User: The target is a bacterial enamine/imine deaminase.

Target sequence: MSRRTVNASNAAAVGPYSHATWAGDLLFCSGQTPLDPSNGKLVDGNVADQTRQCFDNLFQVLEAAGLEPDDVVSVNVYLTDMDDFAQMNEIYATRFSSPYPARTTIGCASLPLGARIEIGLTAKRHS

Starting minibinder: HSRVRVERRYRVRINGEEVDIVVRLRPGRKMGRVELNGKKIYAKARLEPDGSIIVEYEKLRLRLR

Predicted starting complex, target first:
């Protein structure tokens, strides 16, 4: 059986990966950098602006899969500078309601295109 | 099992600008789908017993009637 994939309709062409894939009721979403889908460039701004764009991109993938933020079960946050944690977390807290998804946040050496943040997530379909 | 969806449309003034707002809620969900002048976001949103809708998004808090 071929992979069942999801791609947001407004996304730019990606490399050798899909925006998300299904495994049963679990949706595994690719990490999103803060690319603005309207122009294909990283949003200019601080880590809060980049965090907003990462979630905007991920939530469009969720919508294409028929899911919502309340369906998210696990989130991975990647920062190039852990001093950005508080600013990231301020935006993050507005993107979910209690009880929150599981989360891992780590620092990394670099991210694509010089992004300061990348976010990936897993969601579950309920029916 | 299907829950009734609430869809409400408003035109309000925020910081001197008119803003068209569409709110879509499902009972039991804590994040609502909200459009602000056509821009789609997800925000904390709830339907109050008096029929108003509370939307909270970053620094923005609205009571919509």
């Amino acid at each position: 059986m071929s992979r069942r994939t999801v791609n947001a309709s407004n996304a730019a062409a990606v490399g050798p990966y899909s925006h998300a894939t299904w495994a049963g009721d679990l949706l595994f979403c690719s990490g999103q950098t803060p690319l603005d889908p309207s122009n294909g460039k990283l949003v200019d701004g601080n880590v809060a602006d980049q965090t907003r764009q990462c979630f905007d991109n991920l939530f469009q993938v969720l919508e294409a899969a028929g899911l919502e933020p309340d369906d998210v079960v696990s989130v991975n946050v990647y920062l190039t500078d852990m001093d950005d944690f508080a600013q990231m977390n301020e935006i993050y807290a507005t993107r979910f309601s209690s009880p929150y998804p599981a989360r891992t946040t780590i620092g990394c050496a670099s991210l694509p295109l010089g992004a300061r943040i990348e976010i990936g997530l897993t969601a579950k379909r309920h029916s | 099992h299907s829950r009734v969806r609430v869809e409400r449309r408003y035109r309000v003034r925020i910081n001197g600008e008119e803003v068209d707002i569409v709110v879509r809620l499902r009972p039991g969900r804590k994040m609502g789908r909200v459009e602000l002048n056509g821009k789609k976001i997800y925000a904390k949103a709830r339907l109050e017993p008096d029929g108003s809708i509370i939307v909270e998004y970053e620094k923005l808090r609205l009571r919509l009637r």

All structures and binding outcomes here are computed predictions, not measurements.

Binder M31 rests against target P69, D70, R95 and F96, with a backbone hydrogen bond to D70. Binder K44 hydrogen-bonds to the target's A93 backbone, and binder Y57 to target R95. Do M31R, K44I and Y57W together weaken the interaction?

Expert: Yes, the predicted interaction weakens greatly, and the binder has no reliable placement. Lost packing or hydrogen bonds could be responsible, but no single mutation can be blamed. The starting sequence remains the working design.

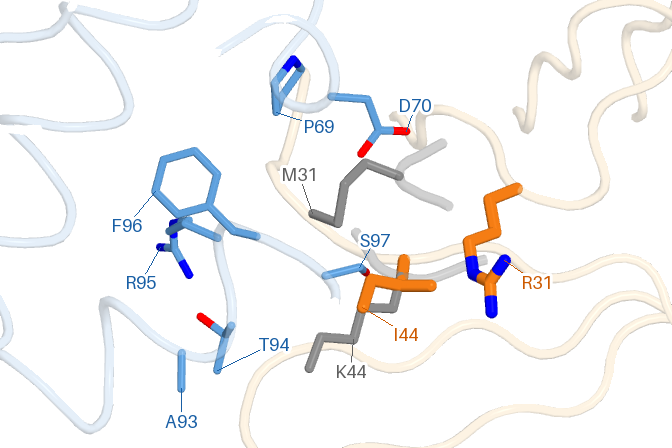
M31R and K44I overlaid on the earlier pose near target D70, A93 and F96, with old side chains gray, new ones orange and target residues blue. In every panel, a dashed line is a polar contact in that particular model; only those that persist from model to model count as bonds in the text.

User: Does K44W alone, replacing the lysine bonded to target A93, lose or gain affinity?

Expert: It loses predicted affinity, and the pose becomes uncertain. The rigid tryptophan probably cannot reproduce the flexible lysine's hydrogen bond. K44 stays.

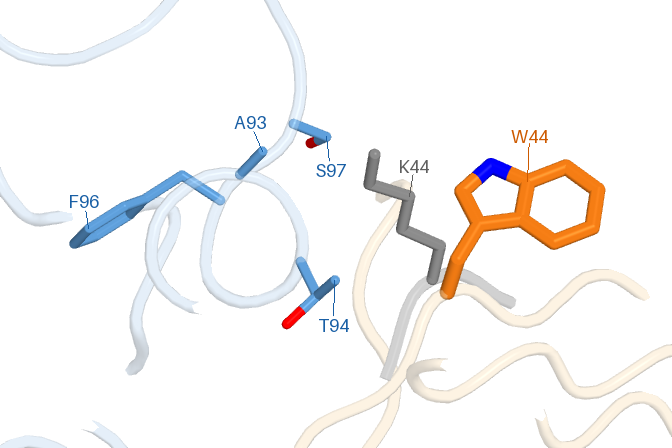
K44W near target A93, T94, F96 and S97.

User: Binder K40 only grazes target E63. Is binding lower or higher after K40M?

Expert: Higher, in the prediction. Methionine also just brushes target E63, while binder Y42, on the same strand, gains a hydrogen bond to that glutamate, so the benefit may be indirect. K40M enters the working design.

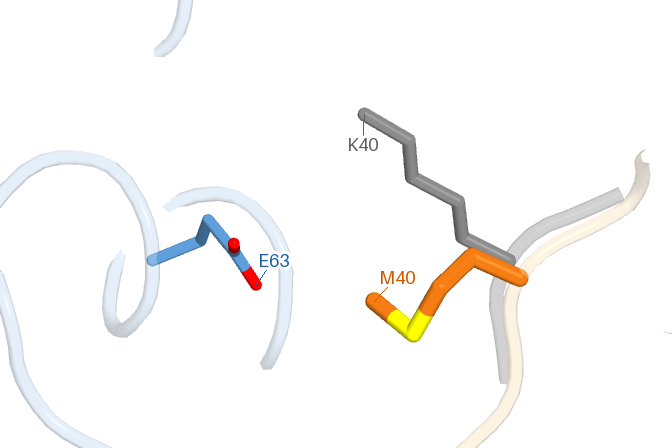
K40M beside target E63.

User: Binder E58, in a loop, forms salt bridges with target R52 and R95 and lies against T94. Weaker or stronger with E58M?

Expert: Much weaker, as modelled, with no dependable pose. Uncharged methionine cannot pair with the two arginines, which likely removes an anchor. E58 stays.

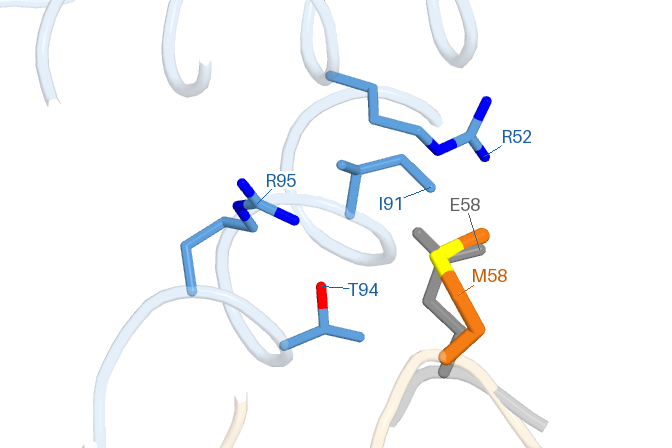
E58M among target R52, I91, T94 and R95.

User: Binder Y57 leans on target R95 and hydrogen-bonds to it. Which way does affinity move with Y57H?

Expert: Predicted affinity moves upward. Histidine hardly reaches target R95, so the contacts don't explain the gain, though the tyrosine's hydrogen bond appears dispensable. Y57H is carried forward.

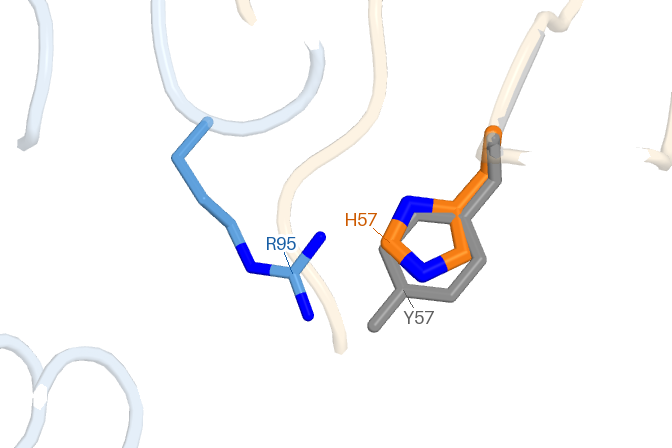
Y57H beside target R95.

User: Does E58Q, replacing the glutamate that bridges target R52 and R95, weaken the interaction?

Expert: Yes, the computed interaction weakens sharply, and the placement is unreliable. Glutamine keeps nearly the same shape, which points to the negative charge as the missing feature. The variant is dropped.

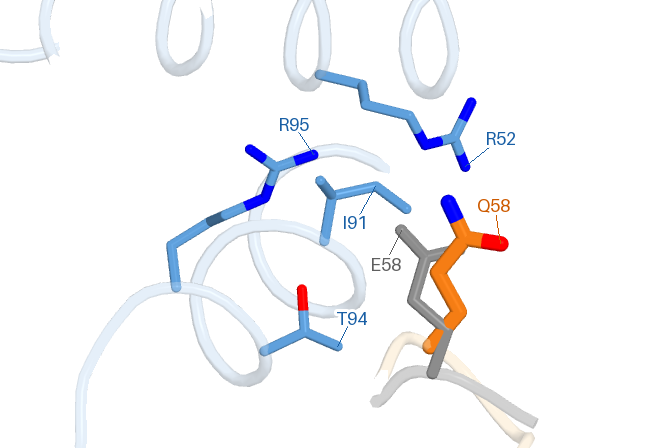
E58Q among target R52, I91, T94 and R95.

User: Binder G32 has no lasting contact with the target. Does G32A lose or gain affinity?

Expert: It gains predicted affinity. Alanine makes no lasting contact either, but binder R24 gains a salt bridge to target E68, binder K30 a backbone hydrogen bond to target S97, and binder K44 contact with target T94. Binder Y42 loses its packing against target E63. Replacing flexible glycine may steady this strand, and G32A joins the working design.

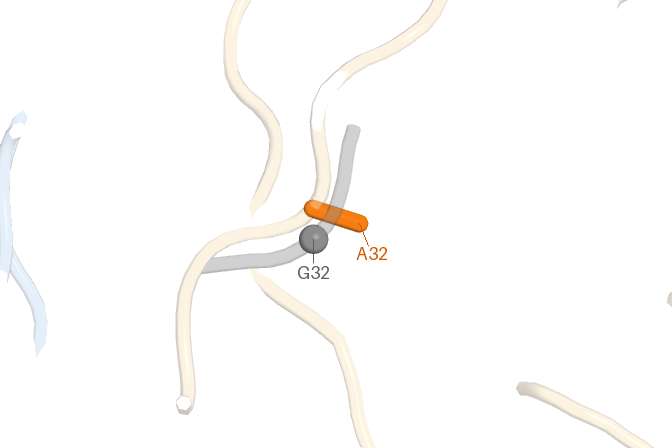
G32A, with no target residue close enough to draw.

User: Binder V4, R5 and P49 do not consistently touch the target. Is binding lower or higher after V4I, R5V and P49D?

Expert: Neither; predicted binding is essentially the same. The replacements don't engage the target either, which probably explains why. The working design is unchanged.

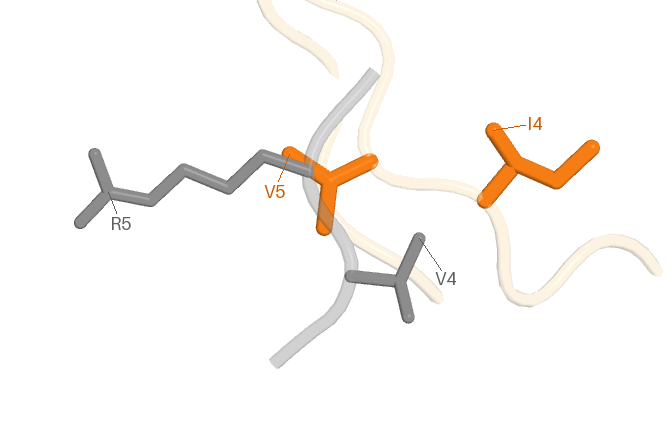
V4I and R5V, with the old binder overlaid on the new pose and no target residue nearby.

User: Binder E58 still pairs with target R52 and R95 and nestles against R52 and T94. Weaker or stronger with E58D?

Expert: Far weaker, by prediction. Aspartate keeps both salt bridges but loses the packing. Binder K30 also loses the bond from its backbone to target S97, and binder M31 trades target S97 for P69. Being one carbon shorter, aspartate may pull the binder out of position, so reach seems to matter as well as charge. E58 stays.

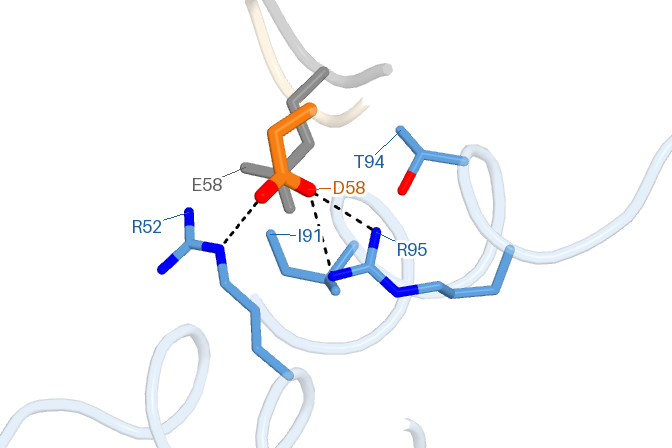
E58D among target R52, I91, T94 and R95.

User: Binder I21 sits in a strand, without persistent target contact. Which way does affinity move with I21L?

Expert: Nowhere; predicted affinity stays put. Leucine makes no persistent contact either, and such a similar side chain is presumably easy to accommodate. It is not adopted here.

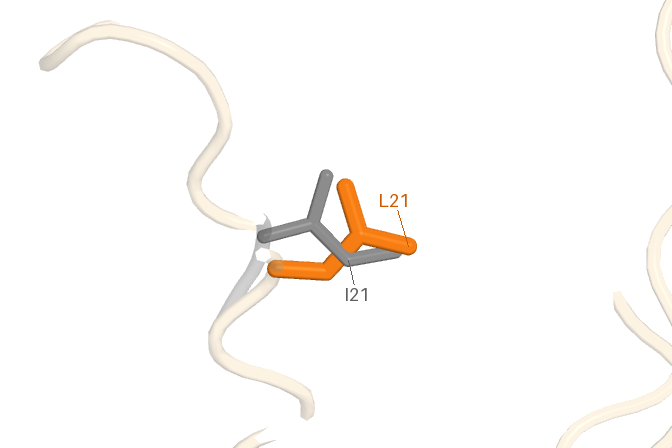
I21L, with no target residue in range.

User: Binder K30 hydrogen-bonds through its backbone to target D70 and S97, rests on S97, and bonds to the target's S98 backbone. Does K30R weaken the interaction?

Expert: Yes, the modelled interaction is much weaker. Arginine keeps the D70 bond and S97 packing but loses the bonds to S97 and S98, and binder K44 comes off target T94. Despite its equal charge, the broader tip probably fits this target loop poorly. K30 is retained.

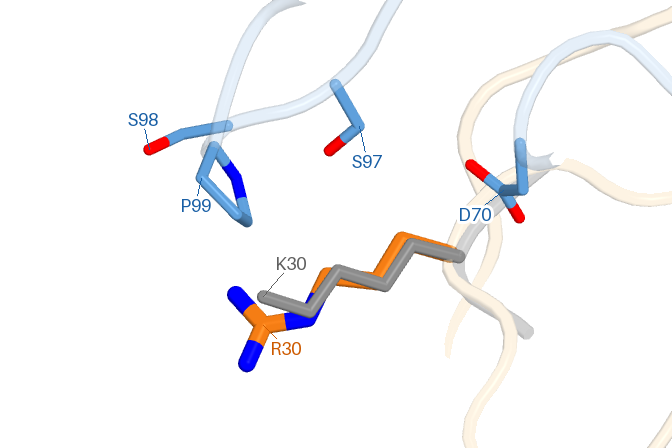
K30R near target D70, S97, S98 and P99.

User: V4I, R5V, I21L and P27E all replace residues lacking regular target contact. Does that variant lose or gain affinity?

Expert: It gains predicted affinity, although none of the new residues engages the target. Binder M40 now meets target F59, and binder Y42 loses its hydrogen bond to target E63, which offers no clear explanation. Only P27E is previously untried, but it could depend on the others. All four enter the working design.

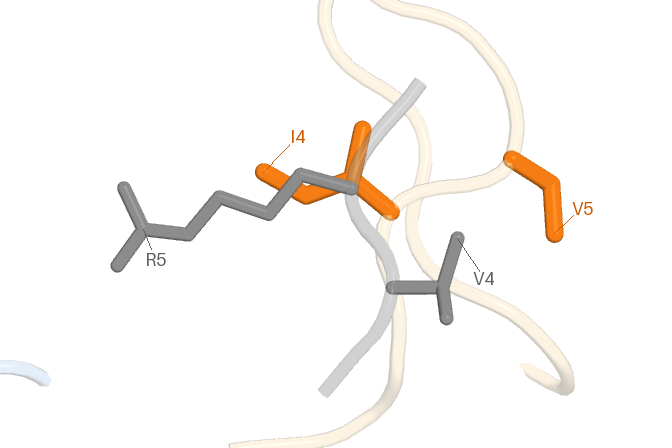
V4I and R5V, with no target residue near enough to show.

User: Binder E7 has no stable target contact. Is binding lower or higher after E7R?

Expert: Neither; computed binding is about the same. Arginine finds no partner on the target, which likely makes the charge reversal tolerable, although binder M40 loses its packing with target E63. The working design stands.

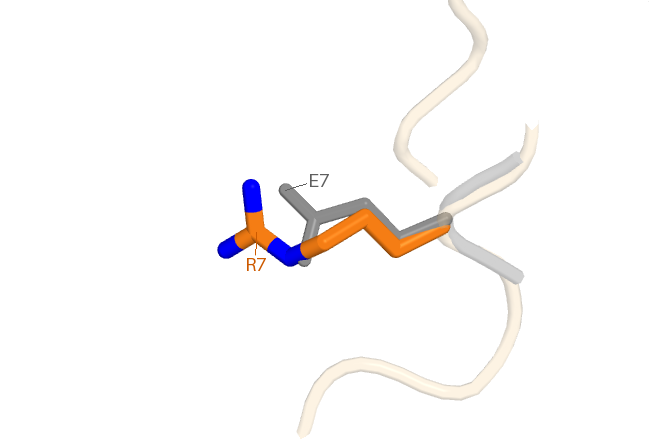
E7R, with no target residue in range.

User: Binder R29, in a loop, forms salt bridges with target E68 and D71 and touches D70, while binder E7 and P49 lack lasting contacts. Weaker or stronger with E7R, R29Y and P49D?

Expert: Stronger, as predicted. Tyrosine lies across target E68, D70 and D71 and hydrogen-bonds to D71, while binder M40 leaves target F59. A ring with a hydroxyl may suit this acidic patch by covering it while keeping a polar link. Binder R7 and D49 remain unengaged, making R29Y the likeliest contributor, though it is not isolated. All three are carried forward.

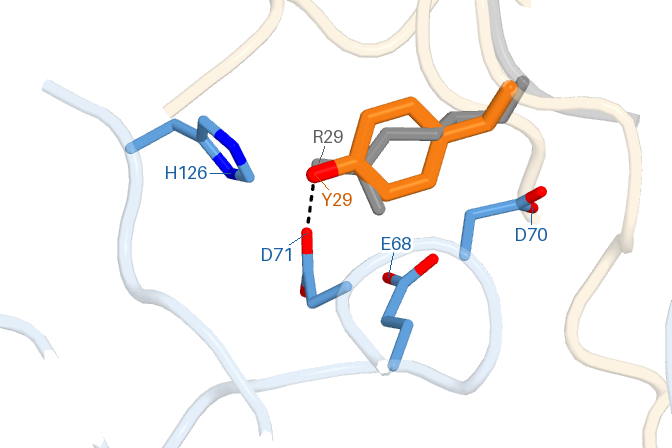
R29Y near target E68, D70, D71 and H126.

User: Binder Y29 covers that patch, binder R33 forms a salt bridge with target E63, and binder V34 and L36 have no regular target contact. Which way does affinity move with Y29R, R33A, V34I and L36F?

Expert: Steeply downward, in the prediction. Binder R29 recovers its salt bridges, but A33, I34 and F36 don't engage the target. Binder R24 and Y42 pick up bonds to target E63, and binder M31 leaves target S97. Losing the R33 salt bridge or the tyrosine could account for the drop, but the effects cannot be separated. None is kept.

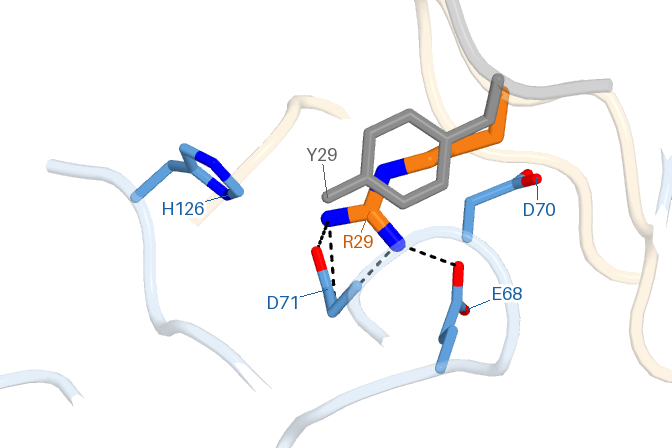
Y29R near target E68, D70, D71 and H126.

User: Binder R26 pairs with target E68, M31 contacts target D70 and R95 through S97, Y42 sits on target F59, E68 and P69, and K44 meets target A93 and T94. Do R26Q, M31N, Y42L and K44E weaken the interaction?

Expert: Yes, the predicted interaction weakens severely, leaving no trustworthy pose. Disturbing charge pairing, packing and hydrogen bonding together is probably too much, though each mutation's share is unknown. The variant is dropped.

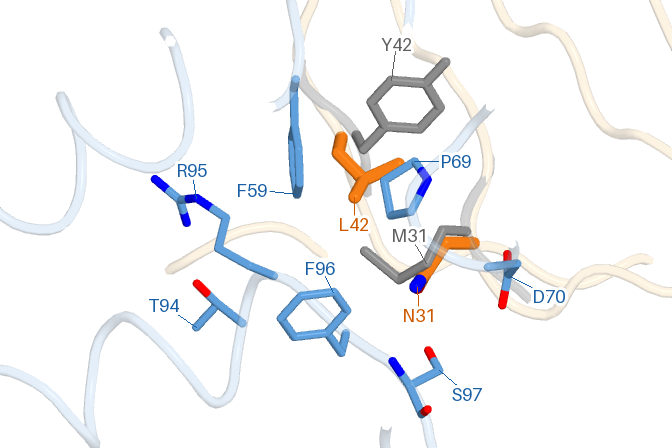
M31N and Y42L overlaid on the earlier pose near target F59, P69, D70 and F96.

User: Does R33N alone, replacing the arginine paired with target E63, lose or gain affinity?

Expert: It loses a great deal of predicted affinity. Asparagine scarcely reaches target E63, and binder R24 loses its salt bridge to target E68, although binder M31 gains contact with target P69. The position seems to need a long, positive side chain, consistent with the variant containing R33A. R33 stays.

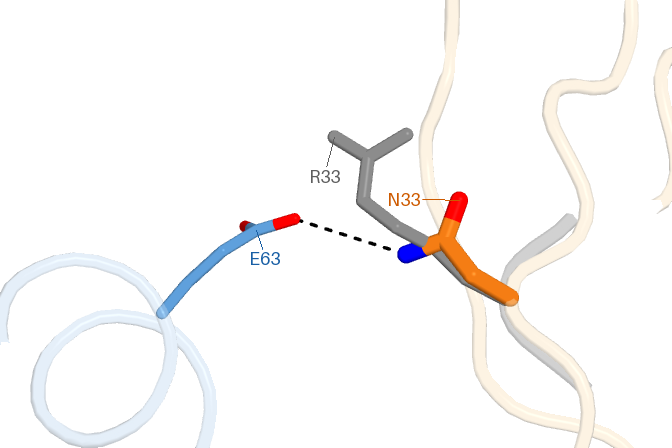
R33N beside target E63.

User: Which design is best overall?

Expert: The working design, carrying V4I, R5V, E7R, I21L, P27E, R29Y, G32A, K40M, P49D and Y57H. It is predicted to bind far better than the start, with a confidently modelled interface.

Final sequence: HSRIVVRRRYRVRINGEEVDLVVRLREGYKMARVELNGKMIYAKARLEDDGSIIVEHEKLRLRLR

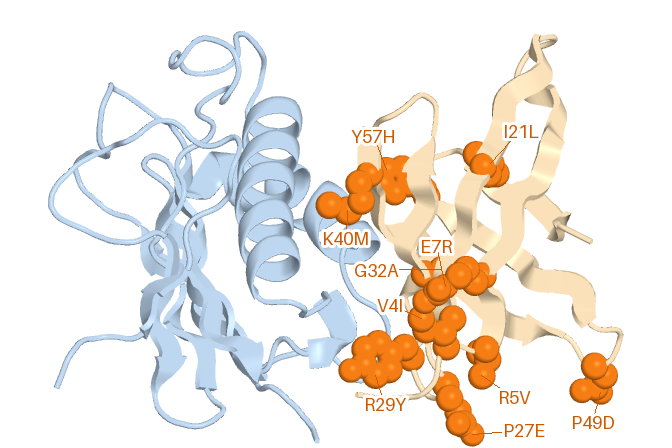
The final complex, with the target pale blue, the binder pale orange and side chains that differ from the start as orange spheres.

User: What does this target want from a binder?

Expert: The predictions favor charged side chains of the appropriate reach and shape: binder E58 against target R52 and R95, binder R33 against target E63, and binder K30 along target S97 and S98. They disfavor neutralizing or shortening E58, a short neutral residue at 33, arginine at 30, and tryptophan in place of K44, which bonds to the target's A93 backbone.

In the modelled interface, binder M31 and Y42 supply nonpolar packing around target F96 and F59, and binder R24 and R26 pair with target E68, though none is tested alone. The predictions also favor alanine at binder position 32, methionine at 40, histidine at 57 and, less certainly, tyrosine at 29. The first three make little or no direct contact, so residues beside the anchors deserve attention too.